# A Minibinder for a Helicobacter felis Transcription Elongation Factor, Mutation by Mutation

The target is a transcription elongation factor from Helicobacter felis, possibly one domain of it.

Target sequence: MNPNTTQEKIQVLQECAQEITKMRESAQKQVRESQEEANYHKGAMASRYDTFKEEAQYLVAAGEKRVADLTLALNLTQRLCADLQNQPHPQKVALGACVIAQRDDKKLCFFAVPFAAHSHAKIAGQDFVLVNPKAPLYQAFKDLSVGDVAEDDSQRFEDFEILEIF

Starting binder: SIEDLSDEEIIELFSSALRSINQSLIFEILDTLIKDPKYFPVLRIAYAQWDRYFGGGDQPAEYAFEAAQ

Predicted complex (target, then binder):
């Protein structure tokens, strides 16, 4: 395991955190705009404005959930950065692991992260797919070790063998 | 070149790359689409397909929305 590789993983997570922060700022702006629209309709005549007010209030609630979800994602990403600085190298596919797997002539490289703010990133000279725990790709390989072969009900990732975890 | 293809051709190529697990082609298409706001409608479709095959729903409608602005 190359120490520069661990720093590259941390850098990718920090870039994800920066993007999550931007996404949260955008969601917060939309919440303020939706709240202003809901307040505008608060004193309006009921028959004409009921649908607009109800829709604006729905958007406020959805936006507040989005902000909360992004806040959790940010906290988890920052926590993983700290953990990687202090953790031994992962032995199984789990959050913070980079995995290289192969089936015949097909190579599959992924990095398990709390929130995949980007689709991919370059680590150790190779492109890695960023996947969160809900991703079909992650679920096919979760908890496996080097030398294990993925068994996937969808058959999409069937027979990929894990060559490296780092 | 990806830039020479119609929107429909890009979508079909991306879908094929996902089914064949062709990571280099997948990333080439995505990197091309995120650079130019004119691809916003295509990028939204590509991320939806990406989420179905690989991702967990984090690839953002917001990112595609912001790219169009």
């Amino acid at each position: 395991m190359n120490p520069n590789t661990t720093q590259e993983k941390i850098q990718v997570l920090q870039e994800c955190a920066q993007e999550i922060t931007k996404m949260r700022e955008s969601a917060q702006k939309q919440v303020r705009e939706s709240q202003e629209e809901a307040n505008y309709h608060k004193g309006a005549m009921a028959s004409r404005y009921d649908t607009f007010k109800e829709e604006a209030q729905y958007l406020v609630a959805a936006g507040e959930k989005r902000v909360a979800d992004l806040t959790l994602a940010l906290n988890l990403t920052q926590r993983l950065c700290a953990d990687l600085q202090n953790q031994p190298h992962p032995q199984k596919v789990a959050l913070g692991a980079c995995v290289i797997a192969q089936r015949d002539d097909k190579k599959l490289c992924f990095f398990a992260v709390p929130f995949a703010a980007h689709s991919h990133a370059k680590i150790a000279g190779q492109d890695f797919v960023l996947v969160n725990p809900k991703a079909p790709l992650y679920q096919a390989f979760k908890d496996l070790s080097v030398g294990d072969v993925a068994e996937d009900d969808s058959q999409r990732f069937e027979d990929f063998e894990i060559l490296e975890i780092f | 070149s990806i830039e020479d293809l119609s929107d429909e051709e890009i979508i079909e190529l991306f879908s094929s790359a996902l089914r064949s697990i062709n990571q280099s082609l997948i990333f080439e298409i995505l990197d091309t689409l995120i650079k130019d706001p004119k691809y916003f409608p295509v990028l939204r479709i590509a991320y939806a397909q990406w989420d179905r095959y690989f991702g967990g729903g984090d690839q953002p409608a917001e990112y595609a929305f912001e790219a169009a602005q």

Every structure and binding outcome described here is computed, not measured in a laboratory.

## 1. L30N + G55E

What happens when binder Leu30, on helix 2, becomes Asn and Gly55, in the loop after helix 3, becomes Glu? The mutant is predicted to bind far worse, so the starting design remains the parent. In the parent, Leu30 lightly touches target Ser119, and Gly55 sits near target Ala135 and Pro136. The mutant has no reliable predicted placement, so there are no new contacts to compare, and the two mutations cannot be separated.

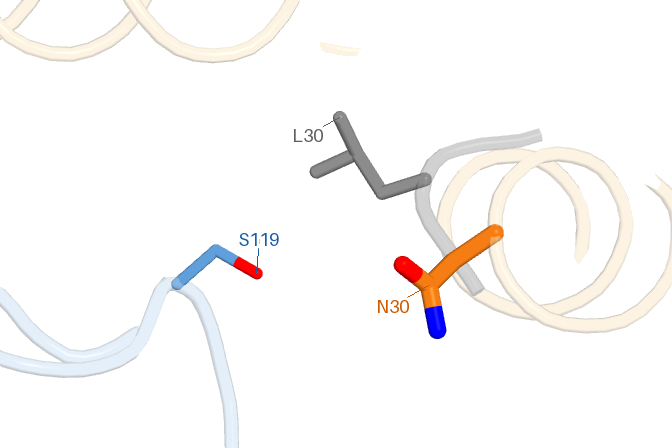
L30N beside target Ser119, with the mutant laid onto the parent's pose: old side chain gray, new one orange, target blue. The close-ups each come from a single predicted structure, whose polar contacts are dashed; only those that persist from model to model count as bonds in the text.

## 2. N22D

Can a negative charge help in the loop between helices 1 and 2? N22D outperforms the parent in silico by a wide margin and becomes the new parent. Asn22 has no lasting contact with the target, while Asp22 comes within light reach of target Lys106. Opposite charges attract, which may explain part of the gain. Elsewhere, the backbone of binder Tyr53 now hydrogen-bonds to the backbone of target Leu137, and binder Phe54 reaches target Val129.

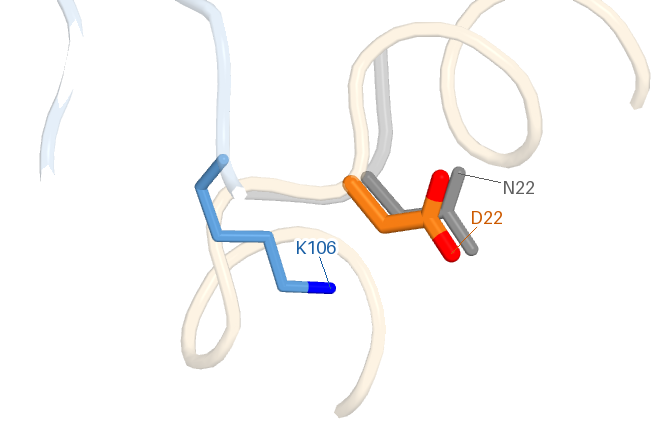
N22D in the binder loop, with target Lys106.

## 3. F27I + R52E

Does helix 2 need an aromatic ring at position 27, and does helix 3 need a positive charge at 52? With both mutations, the mutant is predicted to bind better, and it becomes the parent. Phe27 lies against target His120, Asp127 and Val129; Ile27 keeps the first two. At position 52 the backbone hydrogen bond to target Arg156 survives, but Arg's positive charge near that arginine is replaced by a negative one. Relief from that repulsion may help, though the pair was tested only together. Asp22 now forms a salt bridge with Lys106.

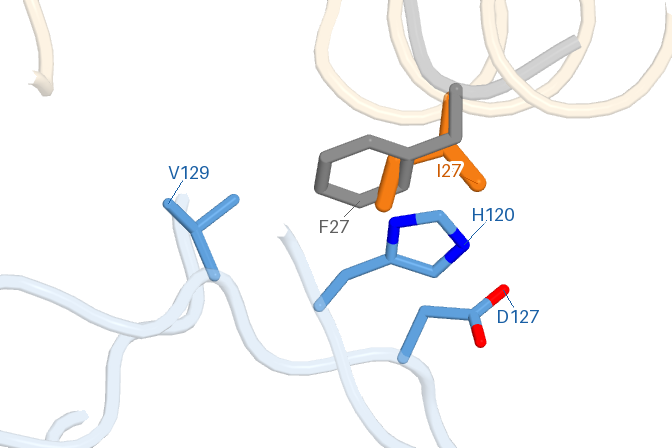
F27I on helix 2, with target His120, Asp127 and Val129.

## 4. E52K + P60A

What if position 52 turns positive again, as Lys, while loop residue Pro60 shrinks to Ala? This mutant underperforms the parent in silico, and the parent stays. Glu52's backbone hydrogen bond to target Arg156 disappears, leaving Lys52 with a light touch on Pro136. Pro60 had been lying against target His118 and Ser119; Ala60 has no lasting contact. The Asp22–Lys106 salt bridge is lost too. Positive charge near Arg156 may be unwelcome, but P60A could equally contribute.

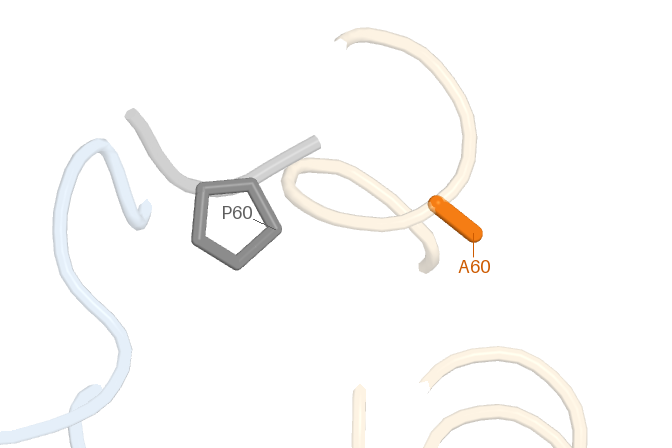
P60A in the loop, with the parent binder laid onto the mutant's pose and no target residue close enough to be drawn.

## 5. D22S + D31S

Can uncharged Ser replace Asp both in the loop at 22 and on helix 2 at 31? The mutant is predicted to bind worse, so the parent is kept. Asp22 gives up its salt bridge with target Lys106, and Ser22 finds no lasting partner. Ser31, by contrast, still hydrogen-bonds to target His120, as Asp31 does. The missing charge pair at 22 is a plausible reason for the drop, although this mutant cannot prove it.

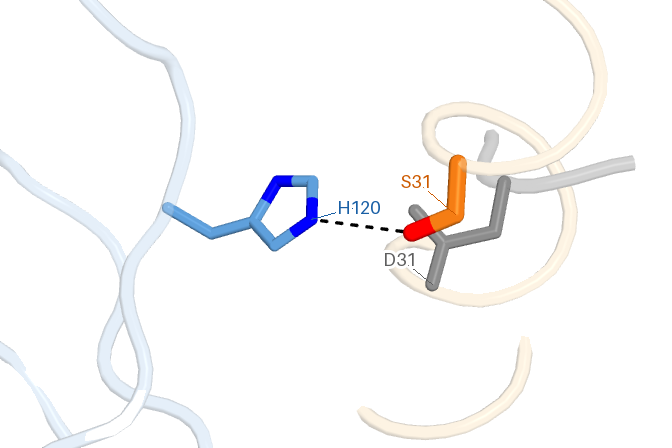
D31S on helix 2, with target His120.

## 6. D31S + F54W

Would a larger aromatic at position 54, on helix 3, cover more of the target if D31S comes along? In silico, this mutant underperforms, and the parent is unchanged. Ser31 again keeps the hydrogen bond to His120. Phe54 is nestled against target Val129, Leu137 and Phe157; Trp54 gains Leu108 but loses its packing against Leu137. The Asp22–Lys106 salt bridge also goes. Trp's extra bulk may suit this spot less well, but the two mutations are not separated.

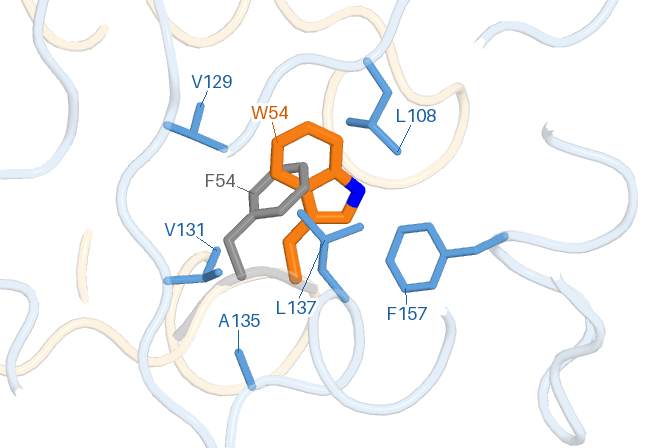
F54W on helix 3, with target Leu108, Val129, Val131, Ala135, Leu137 and Phe157.

## 7. G56N

Can a loop glycine after helix 3 gain from having a side chain? G56N, tested alone, is predicted to bind worse, and the parent remains. Gly56 uses its backbone to hydrogen-bond to target Asn132. Asn56 still hydrogen-bonds to Asn132 and adds packing against target Lys134, so the contacts alone do not explain the loss. One possibility is that a larger residue is simply harder to accommodate here.

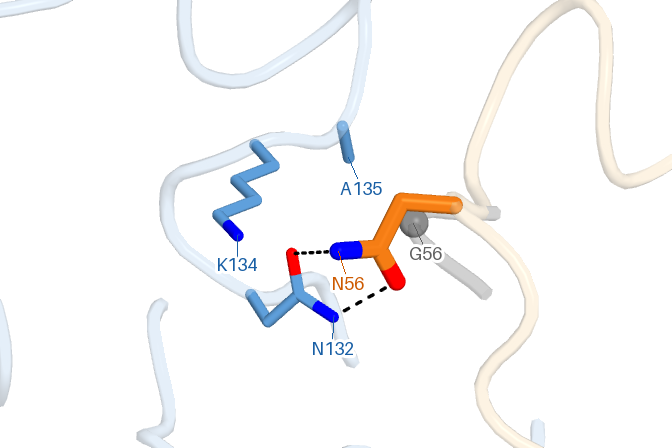
G56N in the loop, with target Asn132, Lys134 and Ala135.

## 8. Q59E

Does a negative charge matter at loop position 59? Here the mutant performs about the same as the parent in silico, and the parent is kept. Gln59 and Glu59 both make only slight contact with target Met23 and Ala116. With so little interaction on either side of the change, the added charge may have little to act on.

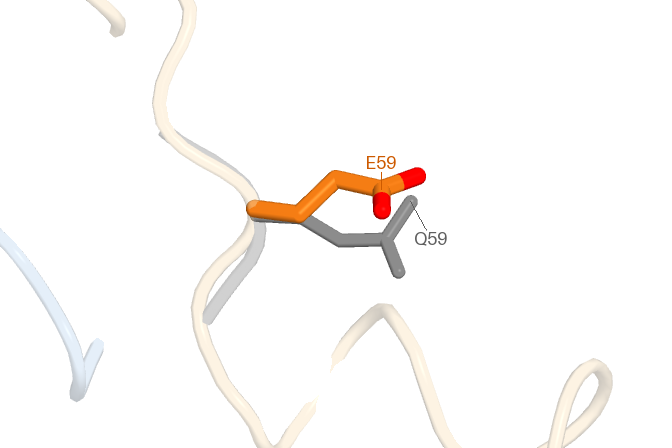
Q59E in the loop, with no target residue close enough to be drawn.

## 9. E52D + Y63R

What if position 52 keeps its negative charge on a shorter side chain, while Tyr63 on helix 4 becomes Arg? The mutant outperforms the parent in silico and takes its place. Asp52 retains the backbone hydrogen bond to target Arg156. Tyr63 has no lasting contact, whereas Arg63 lies along target Glu19, Lys22 and Met23 and forms a salt bridge with Glu19. That charge pair may outweigh the nearby positive charge of Lys22. Binder Glu66 also gains a hydrogen bond to target Ser26, but the share due to each mutation is unknown.

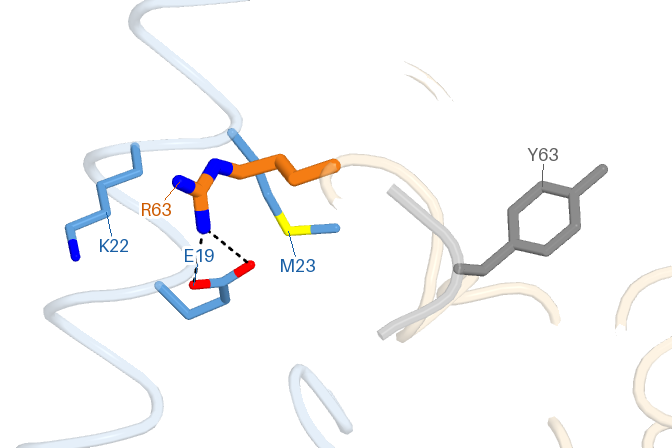
Y63R on helix 4, with the parent binder laid onto the mutant's pose, near target Glu19, Lys22 and Met23.

## 10. D58E + R63A

Can loop residue Asp58 be lengthened to Glu while Arg63 is trimmed to Ala? Predicted binding is worse, and the parent stays. Asp58 rests against target Phe115 and Ala116, and its side chain hydrogen-bonds to Ala116's backbone and to Asn132. Glu58 keeps only the Phe115 packing and adds a salt bridge with target Arg66. Ala63 loses every contact Arg63 had. It cannot form a salt bridge with Glu19, which may contribute to the decline alongside the change at 58.

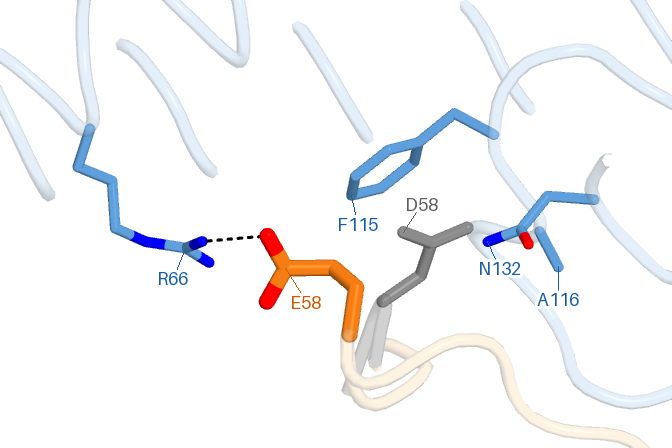
D58E in the loop, with target Arg66, Phe115, Ala116 and Asn132.

## 11. I27V + D51S

Is a slightly smaller side chain enough at position 27 when Asp51, on helix 3, also becomes Ser? The mutant is predicted to bind far worse, leaving the parent in place. Val27 still lies against target His120 and Asp127, just as Ile27 does. Asp51's light touch on target Pro136 vanishes. Farther away, Tyr47 loses its hydrogen bond to Ser119, and Tyr53 loses its contacts with Leu137 and Phe157. The changes at the mutated positions do not explain so large a drop.

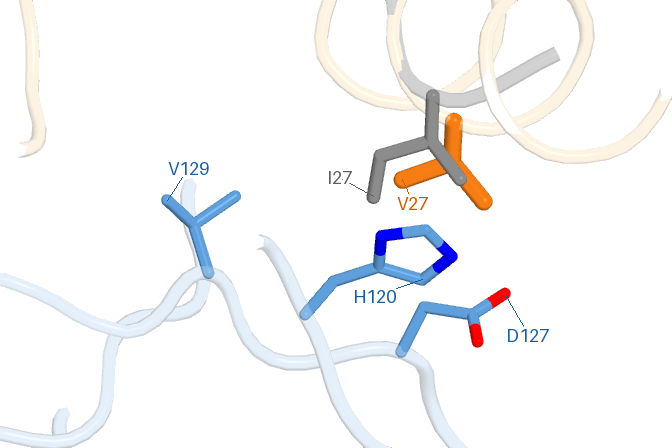
I27V on helix 2, with target His120, Asp127 and Val129.

## 12. D58N + E66K

Can Asn stand in for Asp58 while Glu66, on helix 4, switches to positive Lys? This combination underperforms the parent in silico and is not carried forward. Asn58 loses both hydrogen bonds, keeping slight contact with target Phe115 and Asp69. Lys66 trades Glu66's hydrogen bond to Ser26 for a salt bridge with target Glu19 and a side-chain hydrogen bond to Ala117's backbone. Those gains may not repay the losses around position 58, but the mutations are not tested apart.

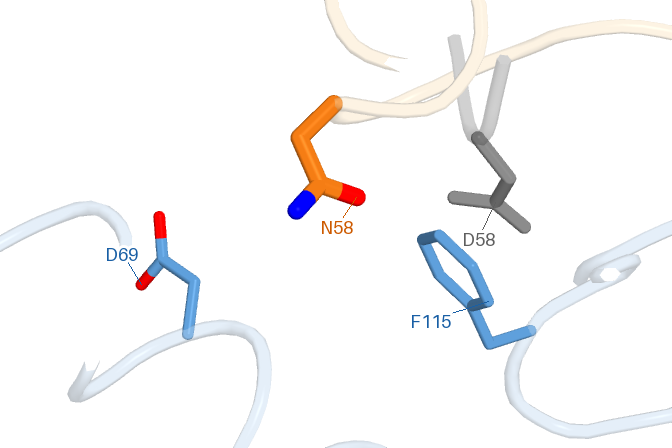
D58N in the loop, with the parent binder laid onto the mutant's pose, near target Asp69 and Phe115.

## 13. D52S + R63Y

What if Asp52 loses its charge and Arg63 reverts to Tyr? The mutant is predicted to bind worse, and the parent holds. Ser52 preserves the backbone hydrogen bond to target Arg156. Tyr63, however, has no lasting contact, so the packing against Glu19, Lys22 and Met23 is gone. An uncharged Tyr cannot replace Arg's salt bridge with Glu19, a likely contributor, though the lost charge at 52 may matter too.

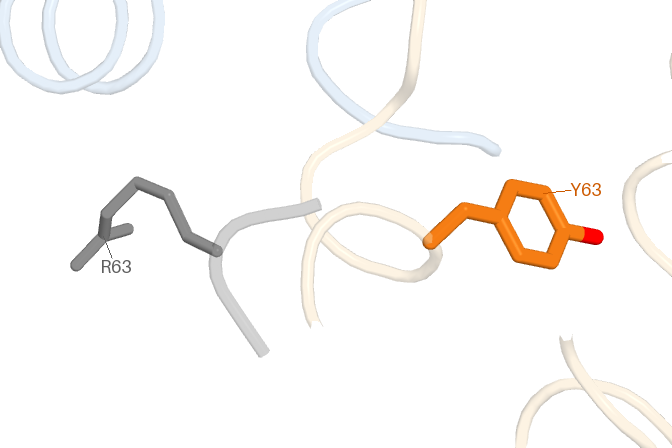
R63Y on helix 4, with the parent binder laid onto the mutant's pose and no target residue close enough to be drawn.

## 14. D22Y + Y53M

Can an aromatic replace Asp22 while Tyr53, on helix 3, gives up its own ring for Met? In silico, the mutant falls far below the parent, which is retained. Asp22's slight contact with target Lys106 disappears. Tyr53 lies against target Arg156 and Phe157 and shares a backbone-to-backbone hydrogen bond with Leu137; Met53 keeps only the Arg156 packing. Losing the aromatic ring beside Phe157 may hurt, but D22Y is an equally untested suspect.

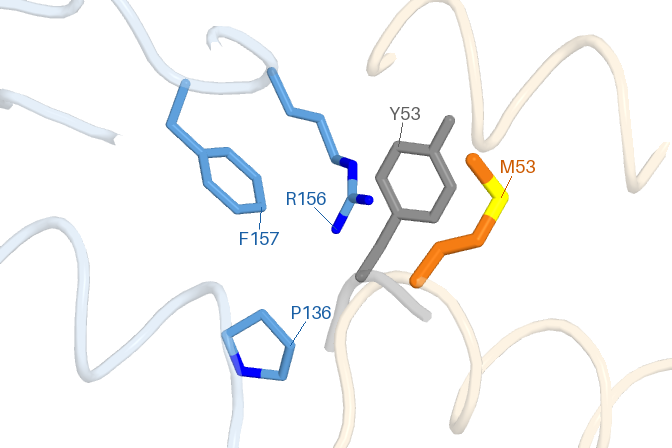
Y53M on helix 3, with target Pro136, Arg156 and Phe157.

## 15. I21H + F54V

Does a polar ring work at loop position 21, with a much smaller side chain at 54? The mutant is predicted to bind far worse, so the parent does not change. His21 maintains Ile21's packing against target Leu108, Phe157 and Phe160, and its side chain adds a hydrogen bond to Arg156's backbone. Val54 loses all of Phe54's packing against Leu108, Val129, Leu137 and Phe157. Its smaller size probably leaves that hydrophobic area poorly covered, although I21H may also play a part.

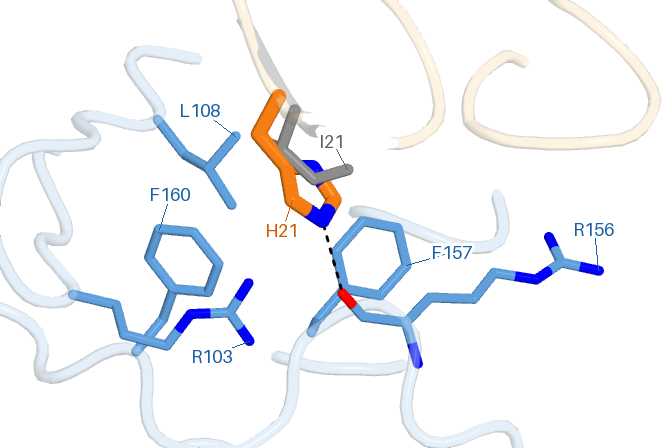
I21H in the loop, with target Arg103, Leu108, Arg156, Phe157 and Phe160.

## 16. L30V + F54L

Would Leu, a larger aliphatic than Val, serve at position 54 if Leu30 becomes Val? Again the mutant underperforms by a wide margin in silico, and the parent stands. Val30 gains packing against target His120. Leu54 retains only Phe157 of the four residues Phe54 covers. Without an aromatic ring, it may fill the site less fully; L30V remains a possible contributor.

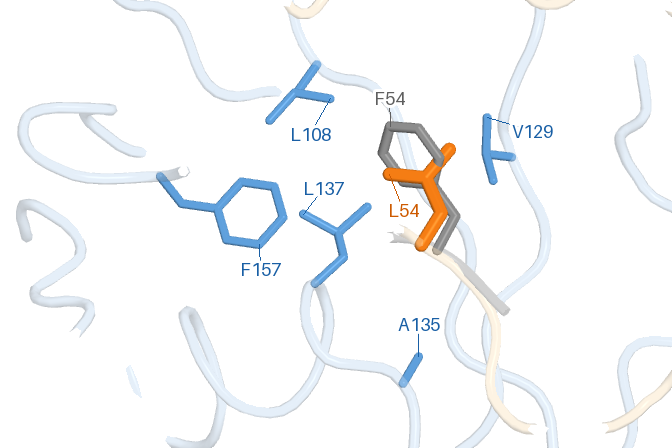
F54L on helix 3, with target Leu108, Val129, Ala135, Leu137 and Phe157.

## 17. Q23F

Can hydrophobic packing replace polar contacts at position 23, on helix 2? Q23F, on its own, is predicted to bind far worse, and the parent is kept. Gln23's side chain hydrogen-bonds to the backbones of target Cys109 and Asp127 while lying against Cys109 and Val129. Phe23 touches more of the surface, adding Leu108 and Asp127, but its side chain cannot hydrogen-bond. Losing those bonds is the likeliest explanation.

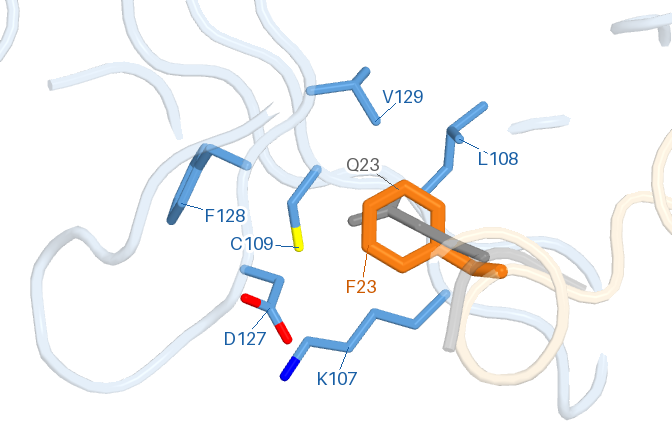
Q23F on helix 2, with target Lys107, Leu108, Cys109, Asp127, Phe128 and Val129.

## What this target wants from a binder

The best design overall is the mutant from the ninth trial, which carries N22D, F27I, R52D and Y63R relative to the start and is predicted to bind far better.

Final binder: SIEDLSDEEIIELFSSALRSIDQSLIIEILDTLIKDPKYFPVLRIAYAQWDDYFGGGDQPAERAFEAAQ

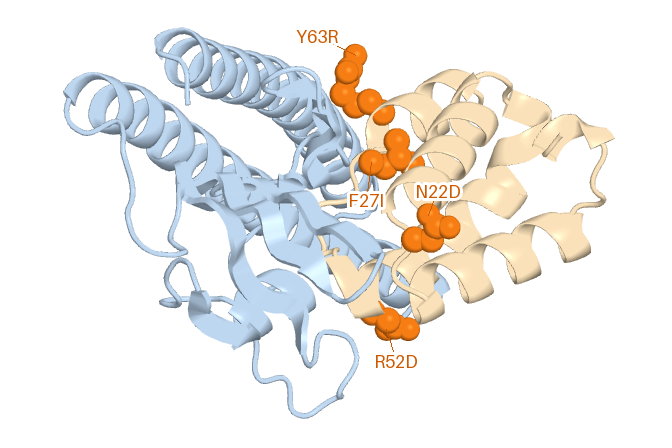
The whole final complex, with the target pale blue, the binder pale orange and the side chains changed from the start shown as orange spheres.

The predictions favor Phe at position 54, against target Leu108, Val129, Leu137 and Phe157: Trp, Val and Leu all fare worse, though always alongside another mutation. Nearby, Gln23 should keep its polar side chain for the backbones of Cys109 and Asp127, a lesson tested on its own. Ile is favored over Val at 27, and Tyr over Met at 53, with the same doubt about paired mutations.

Charge placement matters as well. Asp at 22, near Lys106, is supported by a test on its own, even though its contact in the final model is slight. An acidic residue at 52, close to Arg156, and Arg at 63, paired with Glu19, appear in improved designs, but only in combinations. Asp58 is best left alone, since both Glu and Asn accompany losses.

Gly56 should stay small, while position 59 tolerates Gln or Glu equally. The predictions advise against positive charge beside Arg156, against shrinking Phe54, and against trading Gln23's hydrogen bonds for greasy contact.